Target, an SCP-2 sterol transfer family protein from a Gammaproteobacteria bacterium: MGFKFLSDEWFAEVDKIREEAGDLEIPEQLADLKLNLVITEAPQGDAQMLMNGGNIEKGNDPDCATTLTVPYDLAKKLFIDGDNQAAMQGFMSGQIKVDGDMSKLMSMQTVQPSDKQQELQEKIRSMTEA

Starting nanobody, numbered sequentially along the chain: QVQLQESGGGLVQAGGSLRLSCAASGTIAKDNVMGWYRQAPGKERELVAGITSGGSTRYADSVKGRFTISRDNAKNTVYLQMNSLKPEDTAVYYCAVIQFLRYPPFRMLYYWGQGTQVTVSS

Modelled complex:
Amino acid sequence: MGFKFLSDEWFAEVDKIREEAGDLEIPEQLADLKLNLVITEAPQGDAQMLMNGGNIEKGNDPDCATTLTVPYDLAKKLFIDGDNQAAMQGFMSGQIKVDGDMSKLMSMQTVQPSDKQQELQEKIRSMTEA
Amino acid sequence: QVQLQESGGGLVQAGGSLRLSCAASGTIAKDNVMGWYRQAPGKERELVAGITSGGSTRYADSVKGRFTISRDNAKNTVYLQMNSLKPEDTAVYYCAVIQFLRYPPFRMLYYWGQGTQVTVSS
Repeated sequence: MGFKFLSDEWFAEVDKIREEAGDLEIPEQLADLKLNLVITEAPQGDAQMLMNGGNIEKGNDPDCATTLTVPYDLAKKLFIDGDNQAAMQGFMSGQIKVDGDMSKLMSMQTVQPSDKQQELQEKIRSMTEA
Repeated sequence: QVQLQESGGGLVQAGGSLRLSCAASGTIAKDNVMGWYRQAPGKERELVAGITSGGSTRYADSVKGRFTISRDNAKNTVYLQMNSLKPEDTAVYYCAVIQFLRYPPFRMLYYWGQGTQVTVSS
């Protein structure tokens, strides 16, 4: 039993879990990373999110250099299930669209997230409806 | 870290052929895509062709039937055979390795080569 991915209730629960987590100990190299996310074909319409360091925020930042556009079912596999095979296949089929500055921003993603960030993601995964 | 070195670019007449090579060094995740992007002056960098470690391929519509991507996993080297070249193929061609990482929630990690110029004269 859980919350439907990208529903208003899901976002509210993500906010609650994020507030309860406190300091995520985000590595310096990840703290400045911004990525706009557009999720298409969601049950409640297209959704916009911003990954801002270790935080997920509702809405897009118009100043962000890079936007990733992904359909709902694939986005769930990527962001919730961590399915790297689905990610690769989605890229190869053209389902994942990357717009903006690809040359600089993507190189900063080599750094591993902290244990606290990983714990937060596991809590989000566990409360998300399968 | 992954480092990429492209070679094989140059000047060629329309209708001609070139073969690009790109050797990757460093540690590459098992599930990856190696590929080629290109960027013409005043345009955004666009995917030309990609190939998974398992051999599945993707091509831009503009190059299908003319370009062939291949990969030697033992050498971590990707090749682009470019036939029937047109002036519109003129661009800097970048080798890329794309890895997919889970945390923080999904990441697409790109490694880029320095680029090699391909010029197709009419």

All structures and effects on binding described here were computed predictions, not measurements.

## Mutant 1

P104→S + L109→W, both in CDR3, gave lower predicted affinity than the starting nanobody, which remained the working design. Serine lost the proline's contact with target P113, while tryptophan extended the leucine's contact with target Q109 to the stretch from M108 to V111. The binder also lost its hydrogen bond to target Q85 and packing against target L78. The broader tryptophan contact apparently did not offset these losses, though either mutation could have been responsible.

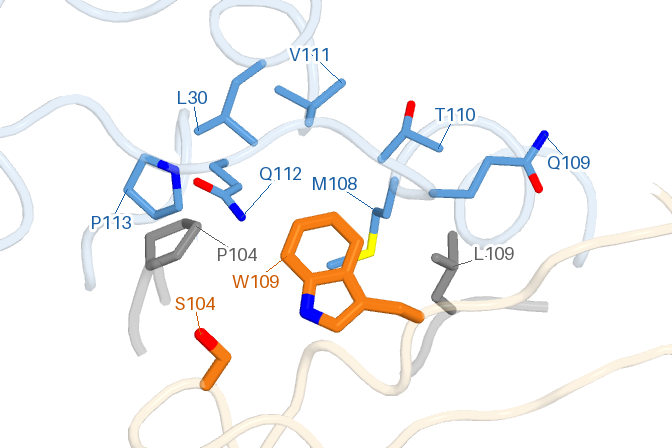
L109→W and P104→S near target L30 and M108 to P113, with old side chains gray, new ones orange and target residues blue. Each close-up shows one of several predicted models, with close polar atoms joined by dashes; the text goes by what most predictions agree on, which may be fewer bonds.

## Mutant 2

With T57→V + F100→Y + M108→I, predicted affinity was much lower, and the mutant was dropped. Binder T57 in CDR2 had only grazed target M92. In CDR3, F100 had rested against target A87, M88 and F91, and binder M108 against target F91 and V98. The mutant could not be placed reliably, so its contacts were unknown. A tyrosine hydroxyl may have suited that nonpolar helical surface poorly.

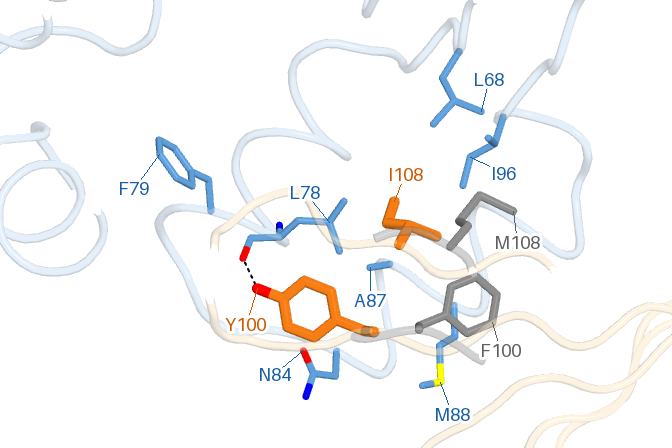
F100→Y and M108→I among target L68, L78, F79, N84, A87, M88 and I96.

## Mutant 3

P105→F + M108→I left predicted affinity about the same and was not adopted. Binder P105 had touched target I56, F79 and Q121, and phenylalanine exchanged F79 for M51 and G54. Isoleucine gave up the methionine's packing against target F91 and V98 for glancing contacts. Either both CDR3 positions tolerated another hydrophobic residue, or a gain at one balanced a loss at the other.

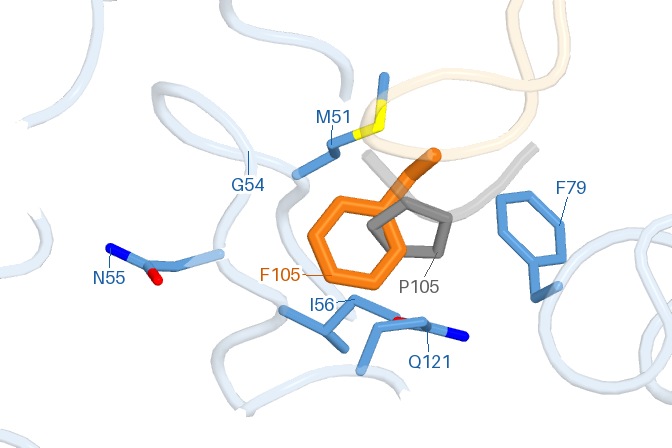
P105→F beside target M51, G54, I56, F79 and Q121.

## Mutant 4

T52→S + F100→I + P105→T lowered predicted affinity, so the starting sequence stayed in place. Binder T52 in CDR2 had lain against target M88 and M92, next to the patch covered by binder F100. With no dependable model of the new complex, the cause was uncertain. Removing a methyl group and an aromatic ring plausibly reduced nonpolar coverage of this helix, while threonine at 105 made CDR3 more polar and less constrained.

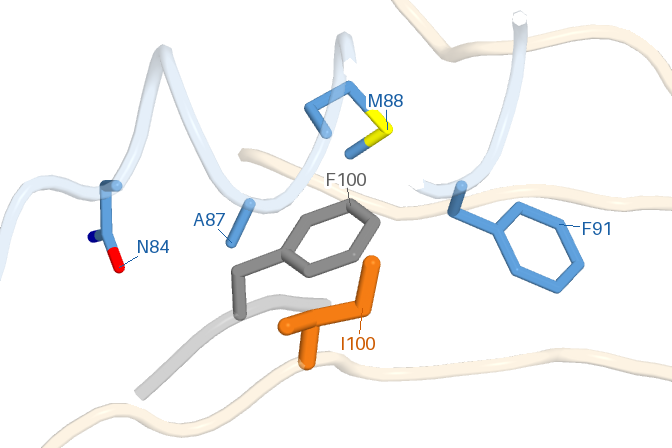
F100→I with target N84, A87, M88 and F91.

## Mutant 5

For D31→Y + Y103→F, predicted affinity was higher, and this became the working design. In CDR1, the aspartate's hydrogen bond to target Q85 gave way to a tyrosine lying across N84, Q85 and M88. In CDR3, phenylalanine kept target P113 and Q121 but lost Q118 and the hydrogen bond to E122. Binder R102 also gained a backbone hydrogen bond to target N84. Better coverage of the helix by the new tyrosine was a plausible reason, although the mutations were not separated.

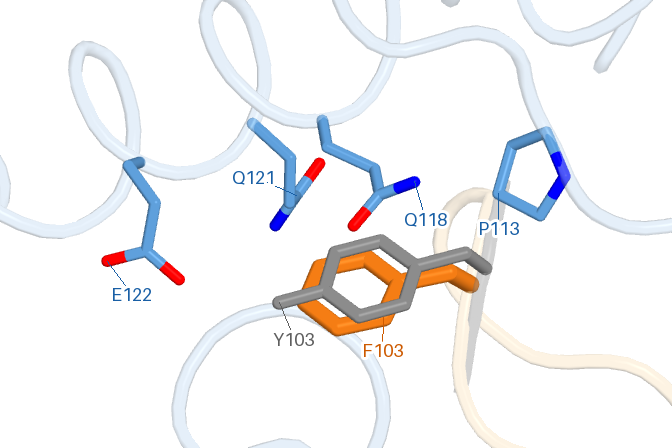
Y103→F near target P113, Q118, Q121 and E122.

## Mutant 6

R58→M + F103→Y + P105→V had much lower predicted affinity than the new working design and was discarded. Methionine in CDR2 still touched target M92 but could not reproduce the arginine's hydrogen bond to the backbone of target F91. Tyrosine formed a hydrogen bond to target Q118, and valine met target Q121 instead of the proline's partners, M51 and F79. Binder Y37 also lost target M102, so the damage may have been spread across the interface.

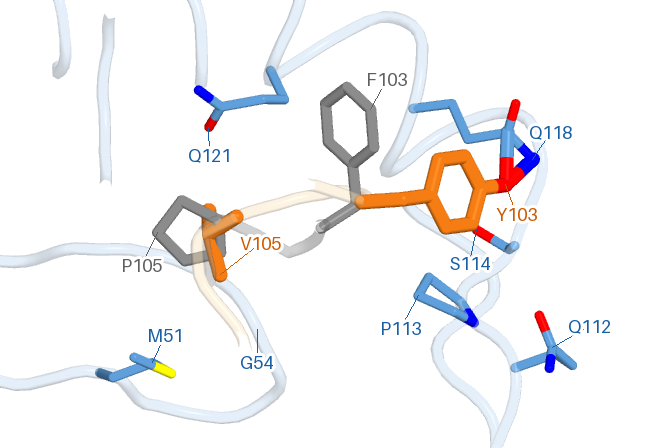
P105→V and F103→Y with target M51, G54, P113, Q118 and Q121.

## Mutant 7

After G50→D + S56→V + R107→V, predicted affinity was far lower, and none was kept. Binder G50 and S56 in CDR2 had only skimmed target M92, while R107 in CDR3 had donated a hydrogen bond to the backbone of target V111. No trustworthy arrangement emerged for the mutant. Valine could not supply that side-chain bond, and aspartate may have crowded a charge against the nonpolar methionine.

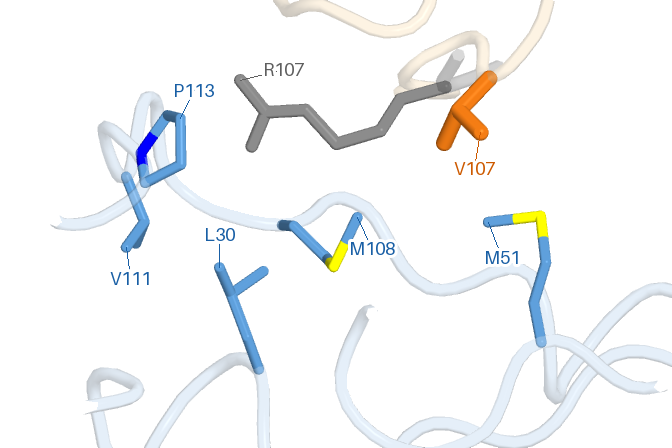
R107→V overlaid on the earlier design's pose, near target L30, M51, M108, V111 and P113.

## Mutant 8

F100→D alone made predicted affinity much lower, and phenylalanine was retained. It had covered target A87, M88 and F91, with its backbone hydrogen-bonded to target N84. The mutant's contacts could not be modelled reliably, but this single change isolated the position's importance. A short, charged side chain probably both left the patch uncovered and was costly to remove from water.

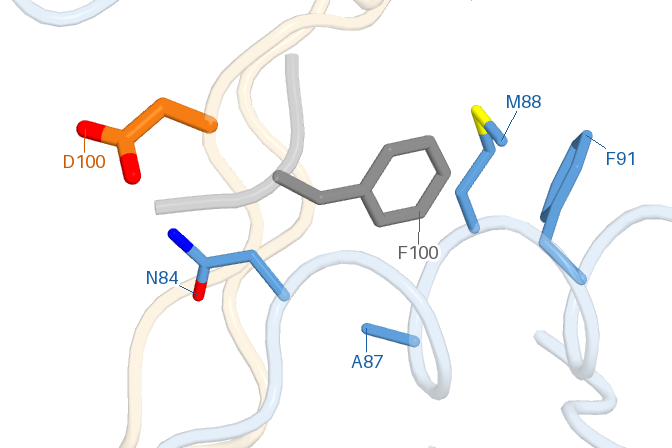
F100→D overlaid on the earlier design's pose, beside target N84, A87, M88 and F91.

## Mutant 9

F106→V + Y111→W made no appreciable difference to predicted affinity, and the working design stood. Valine lost the phenylalanine's contacts with target L68 and F79, but kept L78 and A87, reached G82 to N84 and formed a backbone hydrogen bond with L78. Farther along CDR3, tryptophan touched target T110 where tyrosine had touched S107. The new contacts may have compensated for losing the ring at 106.

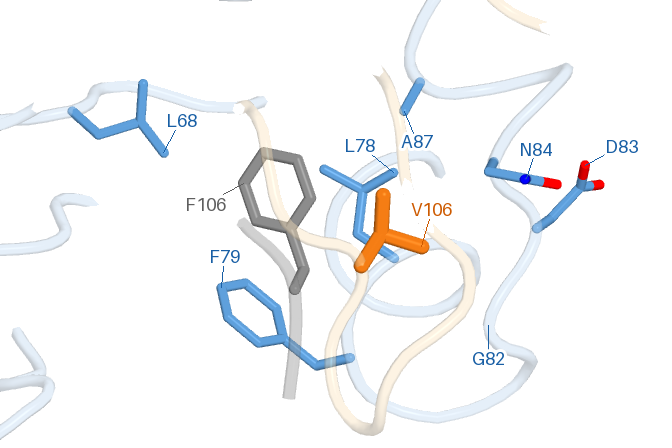
F106→V among target L68, L78, F79, G82 to N84 and A87.

## Mutant 10

L101→P produced higher predicted affinity and was carried forward. Both leucine and proline merely brushed target N84, so direct contact did not explain the gain. Neighbouring binder R102 traded its backbone hydrogen bond with target N84 for bonds to the backbones of D81 and G82, and binder F103 reached target Q118, while contacts with target M51 and L68 were lost. Proline restricts the backbone and may have favored a CDR3 shape that fitted better.

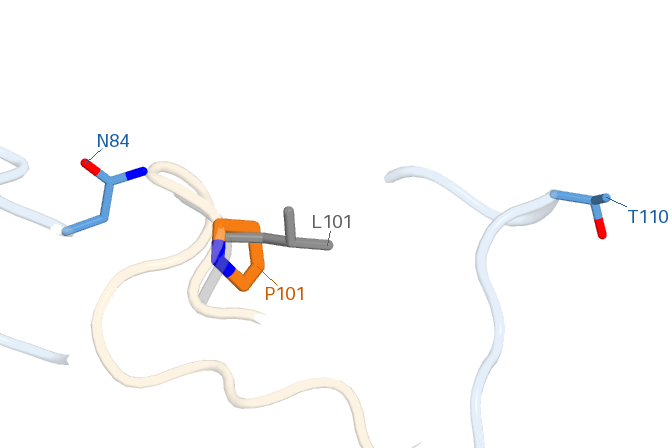
L101→P with target N84 and T110.

## Mutant 11

T52→A + F100→L + R102→K brought much lower predicted affinity and was rejected. Alanine kept target M92 but lost M88, and leucine kept target A87 and M88 but lost F91 and the backbone hydrogen bond to N84. Lysine preserved the arginine's charge without its bonds to target D81 and G82. Each smaller side chain thus gave something up, suggesting that similar chemistry was insufficient without the same reach and shape.

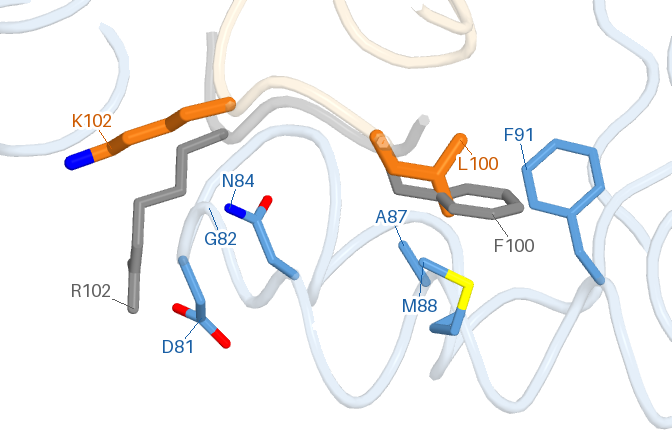
F100→L and R102→K beside target D81, G82, N84, A87, M88 and F91.

## Mutant 12

With F103→Y on its own, predicted affinity was essentially unchanged, and F103 stayed. Both rings lay against target P113, Q118 and Q121, and tyrosine replaced packing against target Q117 with a hydrogen bond to its backbone. In this loop arrangement, the bond perhaps only repaid the cost of taking the hydroxyl out of water.

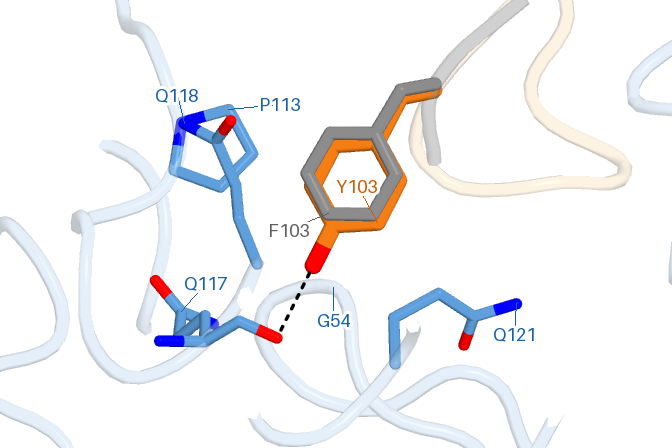
F103→Y near target G54, P113, Q117, Q118 and Q121.

## Mutant 13

The pair T52→V + R102→N lowered predicted affinity and was set aside. Valine preserved the threonine's contacts with target M88 and M92. Asparagine touched only target N84, without the arginine's hydrogen bonds to D81 and G82. Nearby CDR3 contacts shifted too, with binder P105 losing target F79 and binder F106 exchanging target L37 for L68 and A87. The visible changes centred on CDR3, but a cost from removing the threonine hydroxyl could not be excluded.

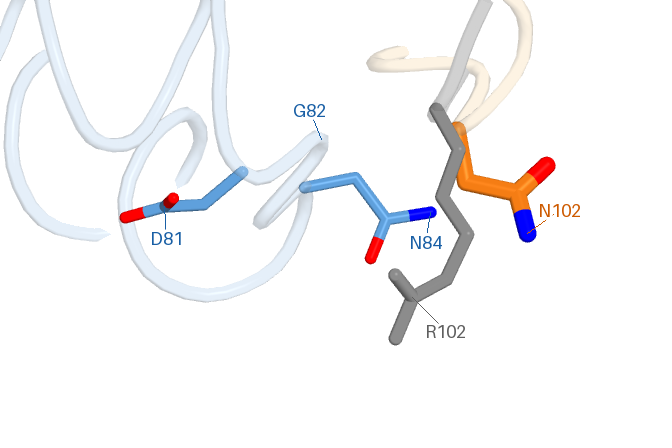
R102→N beside target D81, G82 and N84.

## Mutant 14

P105→W + Y110→M came out lower in predicted affinity, leaving the working design unchanged. Tryptophan met target P113 and Q117 in place of F79 and Q121, and binder R102 lost its bond to target D81. Binder Y110, late in CDR3, had covered target M102 and L105 and shared a backbone hydrogen bond with S107, whereas methionine touched only target M106. Withdrawal from these hydrophobic sites probably contributed.

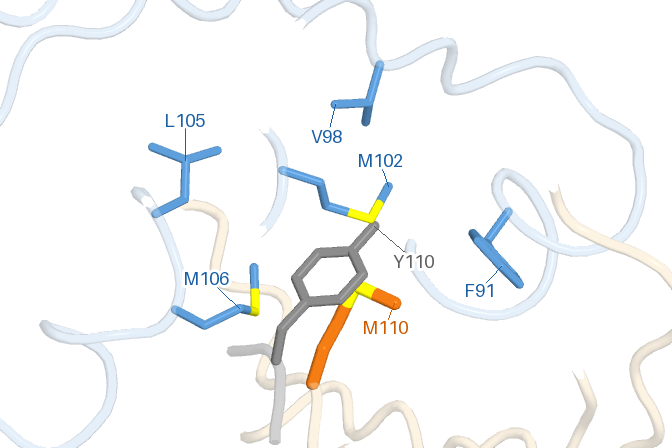
Y110→M with target F91, V98, M102, L105 and M106.

## Mutant 15

I28→L + R102→N + R107→L gave higher predicted affinity, and all three entered the working design. Position 28 in CDR1 made no lasting target contact with either side chain. Asparagine again lost the bonds to target D81 and G82 while keeping N84. Binder R107 had by now only grazed target L30, M108, V111 and P113, whereas leucine settled against target L33. Binder F103 also moved from target Q118 and Q121 to L30 and Q112. Replacing a loosely held charge in nonpolar surroundings was a plausible benefit, but no mutant isolated it.

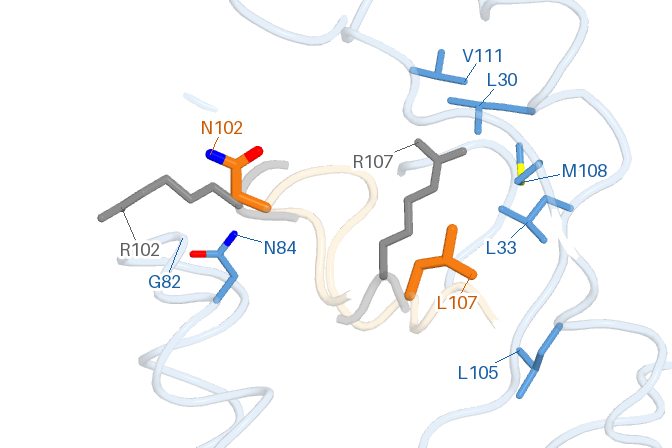
R107→L and R102→N among target L30, L33, G82, N84, M108 and V111.

## Mutant 16

Following F106→I + L109→F, predicted affinity was lower, and neither was retained. Binder F106 had occupied a hydrophobic pocket lined by target L37, M49, I56, A75, L78 and F79, of which isoleucine reached only L37, L78 and F79. Phenylalanine at 109 touched target M108 just as leucine had. Binder L107 gained target L35, while binder N102 lost target N84. Incomplete filling of the pocket seemed the likeliest explanation.

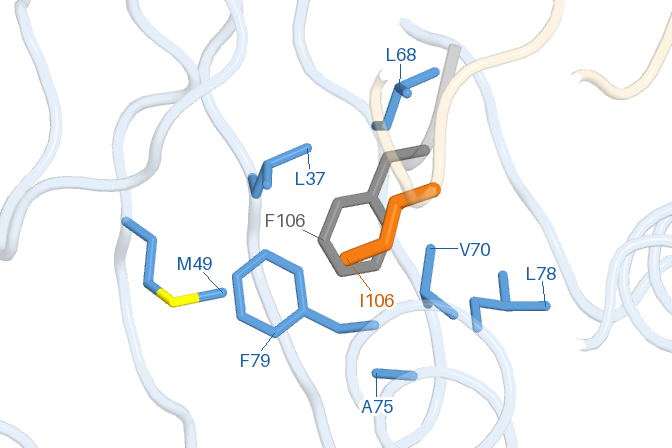
F106→I among target L37, M49, L68, V70, A75, L78 and F79.

## Mutant 17

Y31→D + Y110→D sent predicted affinity much lower, so both tyrosines stayed. Aspartate at 31 restored the hydrogen bond to target Q85 and still touched M88, but lost the ring's packing against N84 and Q85. Aspartate at 110 kept target M102 while losing both packing and a backbone hydrogen bond with target L105. Small carboxylates were probably poor substitutes for rings beside these methionines.

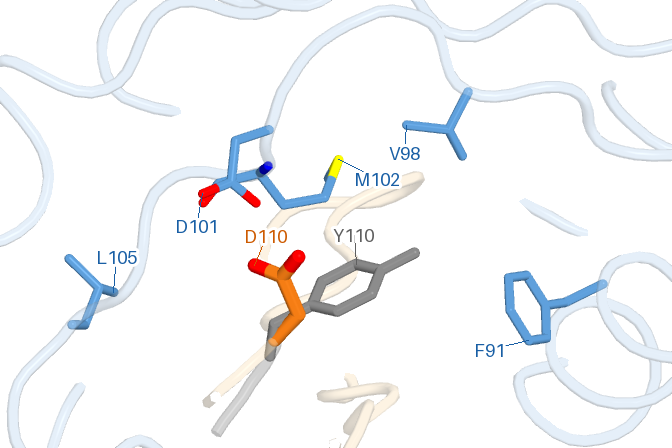
Y110→D near target F91, V98, D101, M102 and L105.

## Mutant 18

F103→Y + Y110→F yielded far lower predicted affinity and was not adopted. Tyrosine at 103 kept target P113 but lost L30, G54 and Q112, and binder P104 lost target L30, M51 and G54. Phenylalanine at 110 still covered target M102 and L105, without the backbone hydrogen bond. Since F103→Y had been neutral in mutant 12, either the rearranged loop no longer tolerated it, the hydroxyl of binder Y110 mattered, or both.

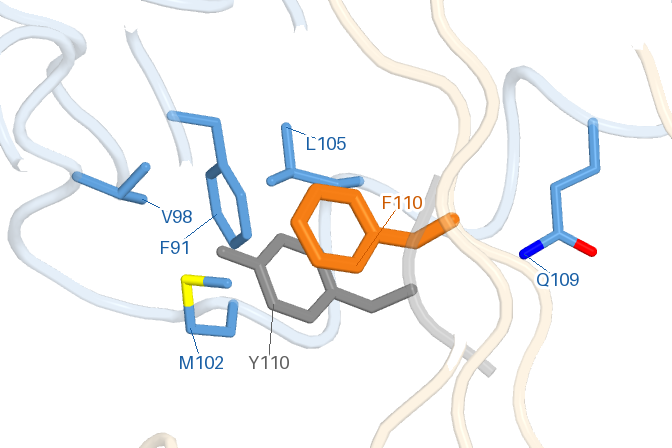
Y110→F near target F91, V98, M102, L105 and Q109.

## The final design and the target's preferences

Mutant 15 was the best overall, with much higher predicted affinity than the start and a confidently modelled interface. It carried I28→L + D31→Y + L101→P + R102→N + Y103→F + R107→L.

Final sequence: QVQLQESGGGLVQAGGSLRLSCAASGTLAKYNVMGWYRQAPGKERELVAGITSGGSTRYADSVKGRFTISRDNAKNTVYLQMNSLKPEDTAVYYCAVIQFPNFPPFLMLYYWGQGTQVTVSS

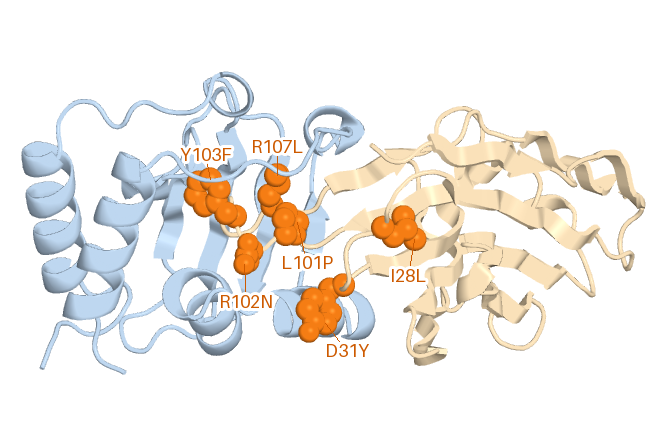
The whole final complex, with the target pale blue, the binder pale orange and side chains that differ from the start as orange spheres.

The predictions favored broad nonpolar coverage of the target helix from N84 to M92. Binder F100 was the best-supported requirement, as every mutant replacing it had lower predicted affinity, though only aspartate was tested alone. Around it, the favored binder had an aromatic Y31, hydrophobic V33 and I98, a compact T52, and R58 bonded to the backbone of target F91.

In CDR3, the predictions favored proline at 101, apparently for shape, and phenylalanine at 106 for the pocket around target L37, I56 and F79, although valine was tolerated in an earlier double mutant. Nonpolar binder F103, P104, P105 and L107 covered target L30, L33, M51, F79 and P113. Binder Y110 lay against target M102 and L105, with framework Y37 and W112 also meeting M102.

The predictions disfavored mutants that put aspartate beside the hydrophobic patches or trimmed several contacting side chains together. Extra bulk at binder 109 or an added hydrogen bond at 103 brought no evident benefit. Because most mutations came in groups, these preferences applied most firmly to the combinations tried.